The target is peptidyl-tRNA hydrolase, an enzyme that frees tRNA from unfinished peptide chains. The site considered here combines the face of a helix, carrying both charged and nonpolar side chains, with neighboring loops and the C-terminal tail. The binder is an antibody Fv, made of a heavy-chain and a light-chain variable domain. All structures and binding outcomes described here come from computational prediction, and none has been measured in the laboratory.

Target sequence: MYKQVIVVRTDLGMSSGKIAAQVAHASIQAWKNSRDTARKTWEREGSKKVVLGIGSEEMLLAVHEKAKKAHLPAALVKDAGATEVAPGTLTCVAIGPAAEEDVDKITRHLPLLD

Starting antibody sequence: VH: QVQLQQSRAELARPGASVKMSCKASGYTFTETFIQWVKQRPGQALEWIGYIDPDVGIKKNNQKFKDKATLTADKSSSTAYMQLSSLTSDDSAVYYCARPFGLNSYWGQGTTLTVSS VL: DIVLTQSPAILSVTPGDSVSLSCRASQSVLKLFHWYQQRSHESPRLLITYASKSASGIPSRFSGNGSGTDFTLNINSVETEDFGMYFCQQTKNGLSTFGGGTKLEIK

A model of the two together, with the target as the first chain:
Amino acid sequence: MYKQVIVVRTDLGMSSGKIAAQVAHASIQAWKNSRDTARKTWEREGSKKVVLGIGSEEMLLAVHEKAKKAHLPAALVKDAGATEVAPGTLTCVAIGPAAEEDVDKITRHLPLLD
Amino acid sequence: QVQLQQSRAELARPGASVKMSCKASGYTFTETFIQWVKQRPGQALEWIGYIDPDVGIKKNNQKFKDKATLTADKSSSTAYMQLSSLTSDDSAVYYCARPFGLNSYWGQGTTLTVSS
Amino acid sequence: DIVLTQSPAILSVTPGDSVSLSCRASQSVLKLFHWYQQRSHESPRLLITYASKSASGIPSRFSGNGSGTDFTLNINSVETEDFGMYFCQQTKNGLSTFGGGTKLEIK
Repeated sequence: MYKQVIVVRTDLGMSSGKIAAQVAHASIQAWKNSRDTARKTWEREGSKKVVLGIGSEEMLLAVHEKAKKAHLPAALVKDAGATEVAPGTLTCVAIGPAAEEDVDKITRHLPLLD
Repeated sequence: QVQLQQSRAELARPGASVKMSCKASGYTFTETFIQWVKQRPGQALEWIGYIDPDVGIKKNNQKFKDKATLTADKSSSTAYMQLSSLTSDDSAVYYCARPFGLNSYWGQGTTLTVSS
Repeated sequence: DIVLTQSPAILSVTPGDSVSLSCRASQSVLKLFHWYQQRSHESPRLLITYASKSASGIPSRFSGNGSGTDFTLNINSVETEDFGMYFCQQTKNGLSTFGGGTKLEIK
């Protein structure tokens, strides 16, 4: 089973609409960074996505570094325009599409986004 | 079964340094941050900082920036905290812990006594 | 620094009473808020995380609510094992602070 996990900073106070936009952006960028075989497998299986929360920039960066170290497709998102957060703020990381067991090694300890 | 086993009590003189250990077992050491917390007798908990033992990314309470140094050794599944330039204010119990989340775990604590 | 103020400092109760412990933050911490129990001579134990989610193995008589600046830990029908210290913690921006604690003691 292939999935994509998007880890979102919960400490920024983003509105639900802002979170949705950032998640969508991260999902597309991680997909662009993935191999064609992973994309096709994930899409065939229903494009499973899981959204998790994280409480700091440093914790978010560690997740991104772990994904890079594991050679998983990943995207770290900066907010370009600052209506709710300062320009250049790191908001989320997407990991995958990749095998669930590989993504879980990095993200299984994180809570679902409320 | 998850455990965080901390090193034994320390007795030190002012001006010295001490390095405490926190050995993890029963889970994958590199999957979560390790935090360190200070508690002086009869007082509240005080956060020192945390470290990701896999990639070494860390954050410290500014109060402890020059006092506490956090490290981790993946091969031994052990986190370390070094306290420098000790004073009597450093006398406390120090805890390591997996931070918040549904499966948070705390070590048993290491008591440090700093006296002349 | 985000200051957490716990009240009351001491709460004297009889087993079977239902009680609420309060913690107020000096600025919004959203739901990045956690409750711990510390029995005498023990390490802290997580009870509630993210304001309202029970930690693993925590009895259902413990519940939390709140968001922003005002948080409550509820203990429905206190049992003798519940006496001890209770601490709140916030973790906004990865910068943690703890409250001063509430001592729950037998009346």

Residues are numbered sequentially along each chain, without a standard antibody numbering scheme. Each variant is built on, and compared with, the best design so far, called the parent sequence.

In the starting model, heavy-chain CDR-H2 lies along the target helix from Glu58 to Lys69, while CDR-H1 reaches target Lys66 and His109. The light chain meets the target loops around Asp11 and Gly55, and the tail at Pro111 and Asp114.

The first variant changes heavy-chain threonine 32 to alanine and light-chain glycine 94 to alanine. Predicted affinity decreases sharply. In the parent sequence, Thr32 packs against target His109, and Gly94 forms a backbone-to-backbone hydrogen bond with target Gly55. The variant cannot be placed reliably on the target, so its contacts are unknown. Alanine offers less packing surface than threonine and less backbone freedom than glycine, and either loss could matter.

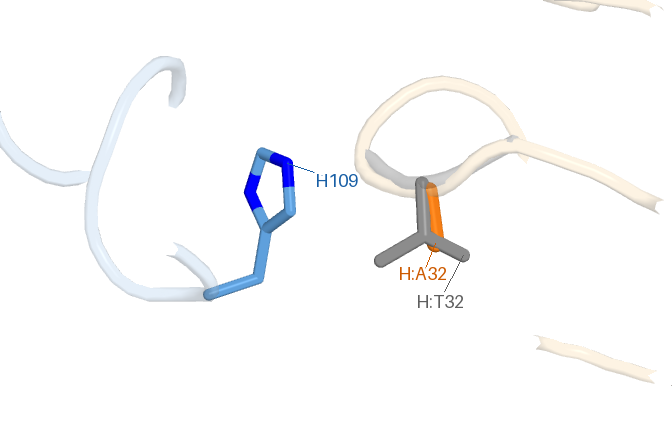
Heavy-chain threonine 32 to alanine, overlaid on the parent pose near target His109, with the old side chain in gray, the new one in orange and target residues in blue. Here and below, any dashes link polar atoms that lie close in one sampled model; a bond that most other predictions lack is treated as absent in the text.

Changing heavy-chain aspartate 54 to asparagine and heavy-chain isoleucine 57 to arginine is predicted to be strongly deleterious. Asp54 normally rests against target Lys66 and forms a salt bridge with target Lys69, while Ile57 covers target Glu58, Leu61 and Ala62. No dependable binding mode emerges for the variant. Asparagine keeps the shape of aspartate but lacks its charge, and arginine brings a long, charged group to a largely nonpolar contact. Their effects cannot be separated here.

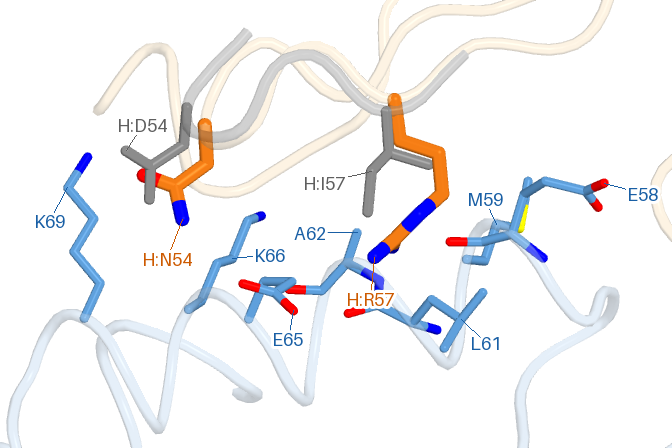
Heavy-chain aspartate 54 to asparagine and isoleucine 57 to arginine, overlaid on the parent pose beside target Glu58, Leu61, Ala62, Lys66 and Lys69.

With heavy-chain glutamate 31 to tyrosine and heavy-chain tyrosine 50 to alanine, predicted affinity falls steeply. In the parent, Glu31 has a backbone hydrogen bond with target His109, and Tyr50 both hydrogen bonds to target Ser56 and packs on target Met59. The variant's position is too uncertain to assign contacts. Possible causes are the loss of an acid near the target's basic residues and the removal of an aromatic ring from the methionine.

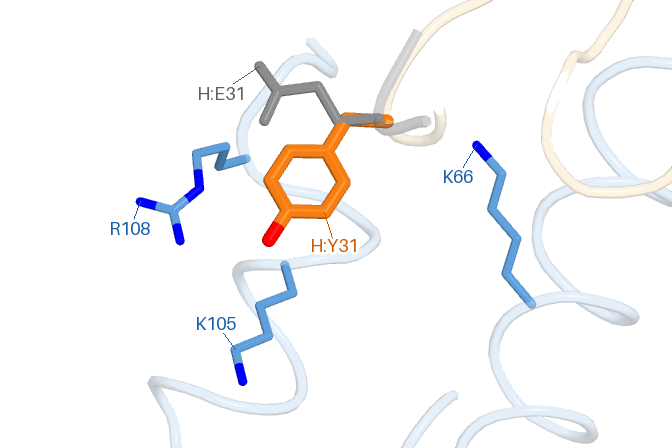
Heavy-chain glutamate 31 to tyrosine, overlaid on the parent pose with target Lys66, Lys105 and Arg108.

Another variant combines heavy-chain aspartate 52 to proline with heavy-chain isoleucine 57 to threonine. The pair is predicted to be highly deleterious. Asp52 sits against target Ala62 and forms a salt bridge with target Lys66, and Ile57 lies on the same helix. The model finds no convincing arrangement once they are replaced. Proline cannot supply the charge and may distort CDR-H2, while threonine offers the helix a smaller, more polar surface.

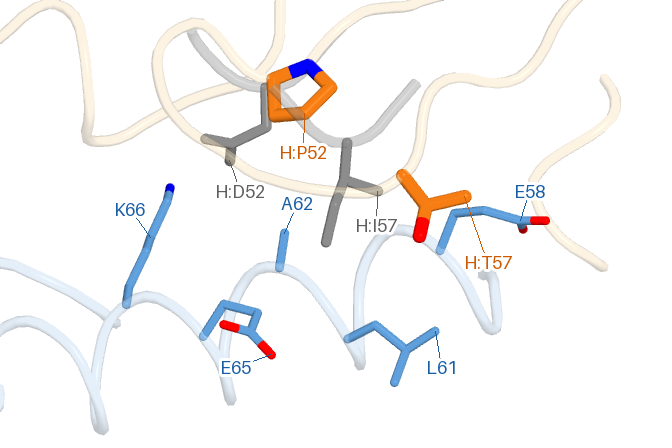
Heavy-chain aspartate 52 to proline and isoleucine 57 to threonine, overlaid on the parent pose with target Glu58, Leu61, Ala62 and Lys66.

Heavy-chain glycine 101 to lysine, in CDR-H3, is predicted to be beneficial. Gly101 has no consistent contact with the target, whereas Lys101 packs against target His109 and forms a backbone-to-backbone hydrogen bond with it. Its neighbor, heavy-chain Phe100, moves from target Met59 to target Arg108 and His109. Heavy-chain Glu31 gains a backbone hydrogen bond with target Lys66, although heavy-chain Phe33 loses contact with target Ala62.

Lysine forms no salt bridge here, so the gain probably comes from its long side chain providing packing surface and from the loop settling against the target's tail. This variant becomes the parent sequence.

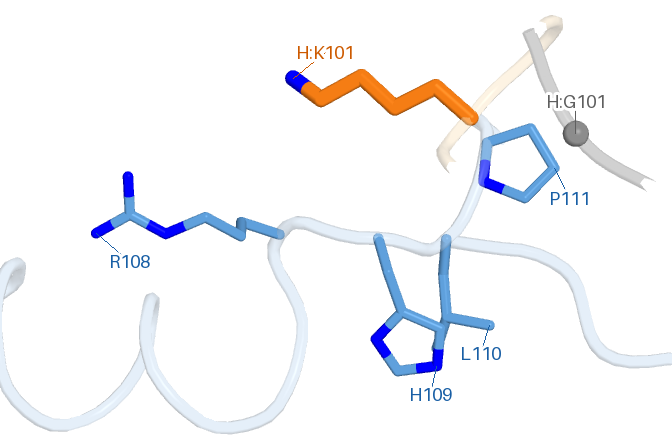
Heavy-chain glycine 101 to lysine, with target Arg108, His109, Leu110 and Pro111.

On this background, heavy-chain aspartate 52 to tryptophan together with heavy-chain aspartate 54 to asparagine causes a large decrease in predicted affinity. In the parent, Asp52 pairs with target Lys66, while Asp54 pairs with target Lys69 and also has a backbone hydrogen bond with it. The variant yields no trustworthy complex. It leaves the lysines without these acidic partners, and the bulky tryptophan may also crowd the helix.

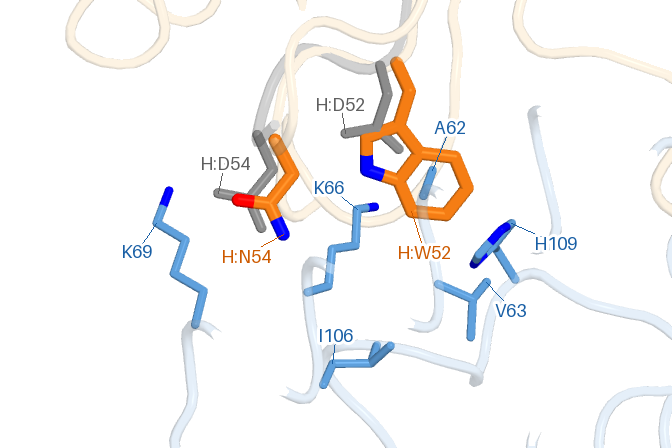
Heavy-chain aspartate 52 to tryptophan and aspartate 54 to asparagine, overlaid on the parent pose with target Ala62, Lys66, Lys69 and His109.

When heavy-chain glutamate 31 is changed to serine, predicted affinity drops substantially. In the current parent, Glu31 packs against target Arg108, forms a salt bridge with it, and has backbone hydrogen bonds with target Lys66 and His109. Ser31 keeps no stable contact. Elsewhere, heavy-chain Val55 loses target Lys66, and light-chain Lys53 loses its salt bridge with target Asp114. Because this is a single change, it shows that position 31 matters. The reach and charge of glutamate plausibly help hold the wider interface in place.

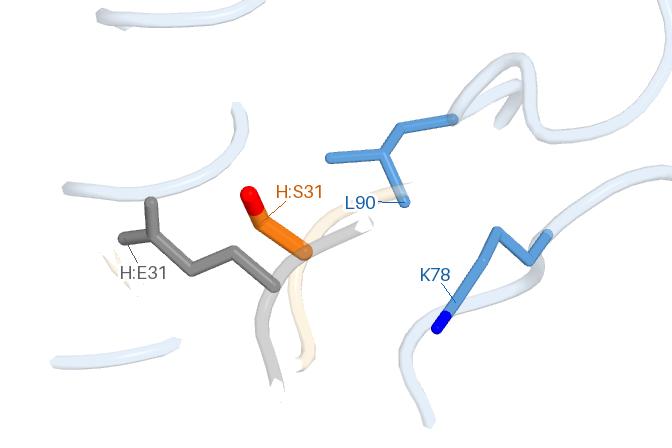
Heavy-chain glutamate 31 to serine, with the parent overlaid on the variant's pose and target Lys78 and Leu90 shown.

Heavy-chain threonine 32 to aspartate is predicted to be deleterious. Thr32 packs against target His109, but Asp32 only grazes it. Heavy-chain Phe100 also loses target Arg108 and His109, and heavy-chain Glu31 loses its hydrogen bond with target Lys66. Although an acid suits the adjacent position, this one appears to need the compact, partly nonpolar shape of threonine.

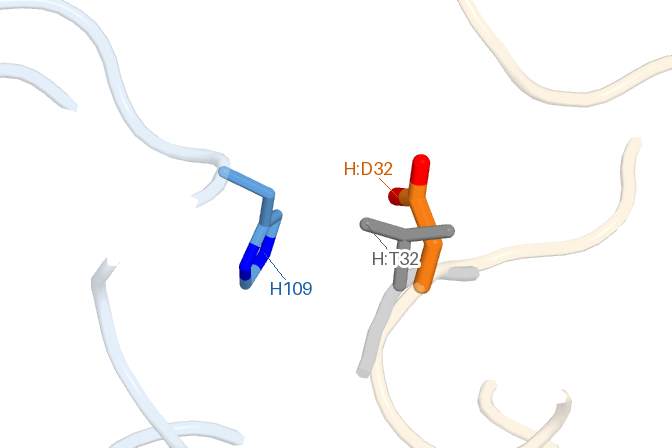
Heavy-chain threonine 32 to aspartate, beside target His109.

Pairing heavy-chain threonine 32 to serine with light-chain leucine 32 to phenylalanine greatly decreases predicted affinity. The parent's threonine contacts target His109, and its leucine packs on target Thr10 and Asp11. The variant's placement is unresolved. Serine lacks the methyl group of threonine, as does aspartate, which fits a packing role for that group. However, the larger phenylalanine could equally be responsible.

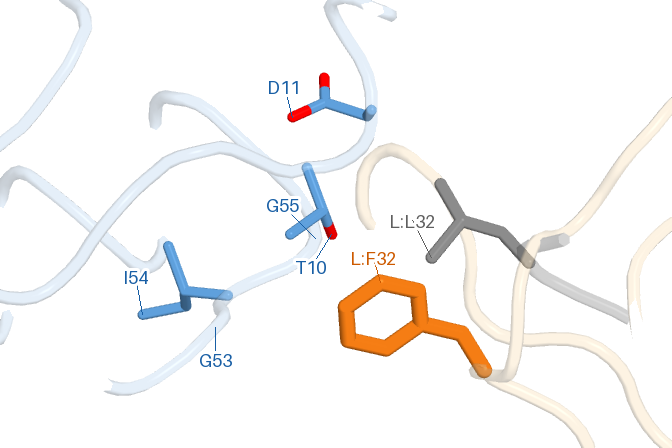
Light-chain leucine 32 to phenylalanine, with target Thr10, Asp11 and Gly55.

For heavy-chain valine 55 to alanine, the predicted decrease in affinity is large. Val55 nestles among target Ala62, Glu65 and Lys66, and with alanine the antibody no longer adopts a well-defined position. Glutamate and lysine have hydrocarbon stems beneath their charged tips, so together with the target's alanine they can form a small nonpolar patch. Valine probably fills this patch in a way that a lone methyl group cannot.

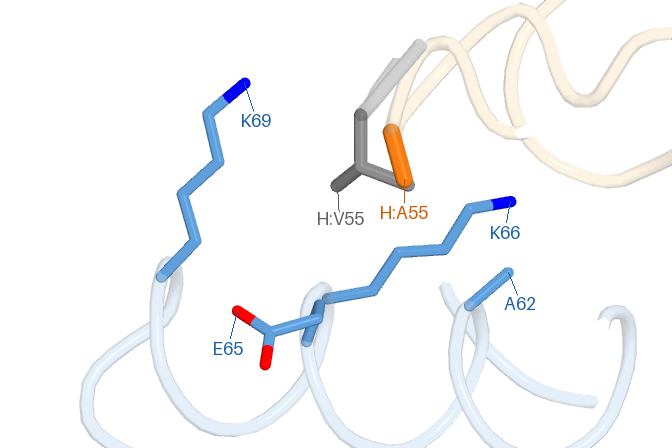
Heavy-chain valine 55 to alanine, overlaid on the parent pose with target Ala62, Glu65, Lys66 and Lys69.

Heavy-chain valine 55 to aspartate, combined with light-chain glycine 94 to glutamine, is predicted to be severely deleterious. The parent's valine packing on the helix and its glycine hydrogen bond to target Gly55 cannot be followed into the variant, whose binding mode is uncertain. Aspartate would put a charge on the nonpolar patch, close to target Glu65, and glutamine may not fit where the backbones approach closely. Either could account for the result.

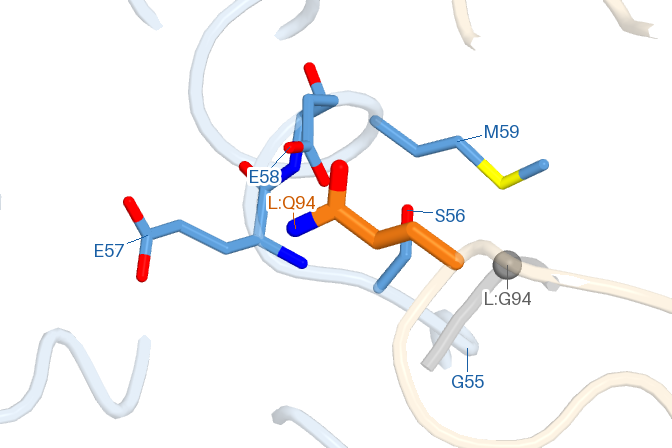
Light-chain glycine 94 to glutamine, overlaid on the parent pose with target Gly55 through Met59.

Changing heavy-chain threonine 30 to serine and heavy-chain valine 55 to threonine produces a major decrease in predicted affinity. Ser30 retains the backbone hydrogen bond with target Lys66, and Thr55 still packs on target Ala62, Glu65 and Lys66, so the local contacts do not explain it.

Farther away, heavy-chain Lys101 loses its backbone hydrogen bond with target His109, and heavy-chain Phe100 leaves target Arg108 and regains target Met59. Heavy-chain Phe33 returns to target Ala62. The interface thus partly reverts to its starting arrangement. Threonine's hydroxyl may suit the nonpolar patch poorly, but neither change is tested alone.

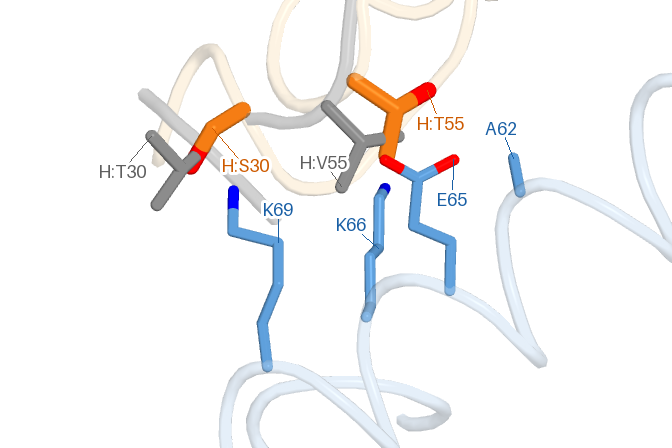
Heavy-chain threonine 30 to serine and valine 55 to threonine, with target Ala62, Glu65, Lys66 and Lys69.

Predicted affinity decreases with heavy-chain tyrosine 50 to aspartate and heavy-chain aspartate 52 to tyrosine. Asp50 makes no lasting contact, giving up the old tyrosine's interactions with target Ser56 and Met59. Tyr52 lacks the salt bridge with target Lys66, but packs on target Met59, Ala62 and His109 and hydrogen bonds to the histidine.

Heavy-chain Phe33 also reaches His109. Meanwhile, heavy-chain Asp54 switches its salt bridge from target Lys69 to Lys66, and heavy-chain Glu31 loses its hydrogen bond with Lys66. The new aromatic contacts apparently do not make up for the disrupted polar network.

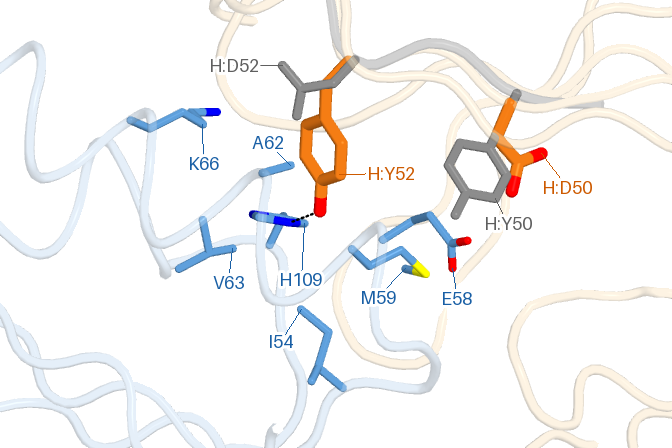
Heavy-chain tyrosine 50 to aspartate and aspartate 52 to tyrosine, with target Met59, Ala62, Lys66 and His109.

Heavy-chain aspartate 52 to tyrosine, now with light-chain lysine 53 to glycine, is predicted to be very deleterious. These changes remove the side chains that form salt bridges with target Lys66 and Asp114, respectively, and no reliable pose is found. Tyr52 may also have less room with heavy-chain Tyr50 still present, though this comparison cannot distinguish crowding from lost charge pairing.

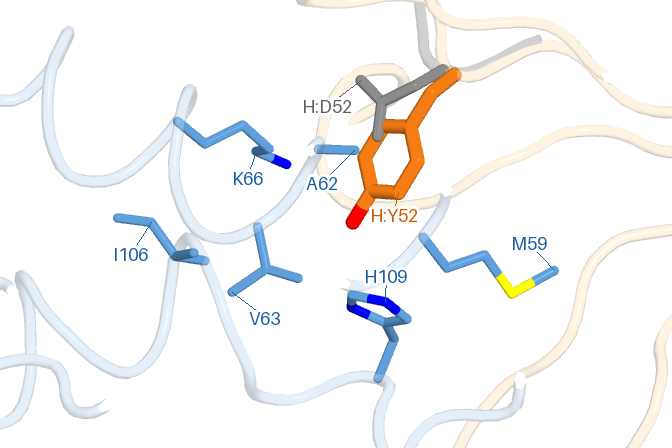
Heavy-chain aspartate 52 to tyrosine, overlaid on the parent pose with target Met59, Ala62, Lys66 and His109.

With heavy-chain phenylalanine 100 to aspartate and light-chain leucine 30 to phenylalanine, predicted affinity increases. Phe100 packs on target Arg108 and His109 in the parent, whereas Asp100 hardly reaches them. On the light chain, Phe30 keeps the leucine's contacts with target Asp11 and Gly13 and adds target Leu12. Light-chain Leu32 gains target Gly55, and light-chain Asn93 gains a hydrogen bond to the backbone of target Glu57.

In exchange, heavy-chain Tyr50 loses its hydrogen bond with target Ser56, heavy-chain Asp52 loses target Ala62, and heavy-chain Ile57 loses target Glu58. The broad ring may seat the light chain more closely, and aspartate may suit the basic surroundings, but neither change can be credited alone. Both are kept.

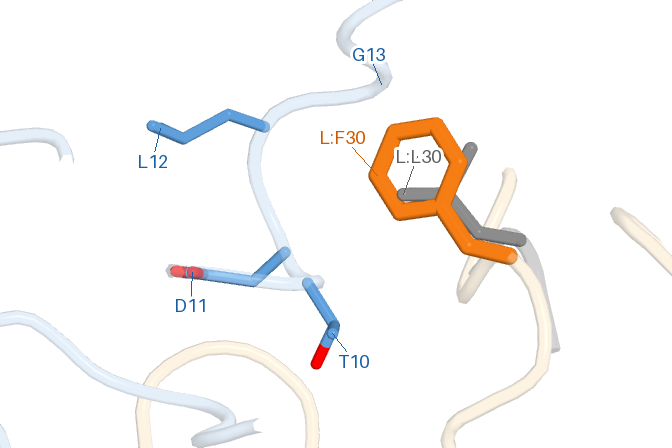
Light-chain leucine 30 to phenylalanine, with target Thr10, Asp11, Leu12 and Gly13.

The best design therefore carries heavy-chain glycine 101 to lysine, heavy-chain phenylalanine 100 to aspartate and light-chain leucine 30 to phenylalanine. Its predicted affinity is far higher than that of the starting antibody, and its interface is modelled with confidence.

Final antibody sequence: VH: QVQLQQSRAELARPGASVKMSCKASGYTFTETFIQWVKQRPGQALEWIGYIDPDVGIKKNNQKFKDKATLTADKSSSTAYMQLSSLTSDDSAVYYCARPDKLNSYWGQGTTLTVSS VL: DIVLTQSPAILSVTPGDSVSLSCRASQSVFKLFHWYQQRSHESPRLLITYASKSASGIPSRFSGNGSGTDFTLNINSVETEDFGMYFCQQTKNGLSTFGGGTKLEIK

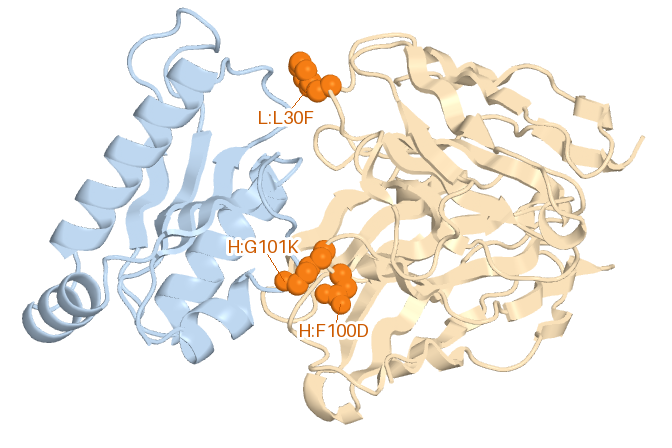
The final complex, with the target in pale blue, the antibody in pale orange and side chains that differ from the start as orange spheres.

The predictions favor a binder that grips both the target's helix and its tail. Single changes give the clearest evidence. On the heavy chain, they support glutamate at 31 for target Arg108, threonine at 32 and lysine at 101 against target His109, and nonpolar valine at 55 among target Ala62, Glu65 and Lys66.

Combined changes suggest, less directly, keeping heavy-chain Asp52 and Asp54 opposite target Lys66 and Lys69, with heavy-chain Tyr50 and Ile57 covering target Met59 and Ala62. The best design does without an aromatic ring at heavy-chain 100. On the light chain, the favored arrangement has phenylalanine at 30 and leucine at 32 around target Asp11, lysine at 53 facing target Asp114, and glycine at 94 in the loop beside target Gly55.

The models argue against removing the acids that face the target's basic residues, shrinking heavy-chain Val55, or making the packing positions at heavy-chain 32 and 55 more polar, even when the replacement looks conservative.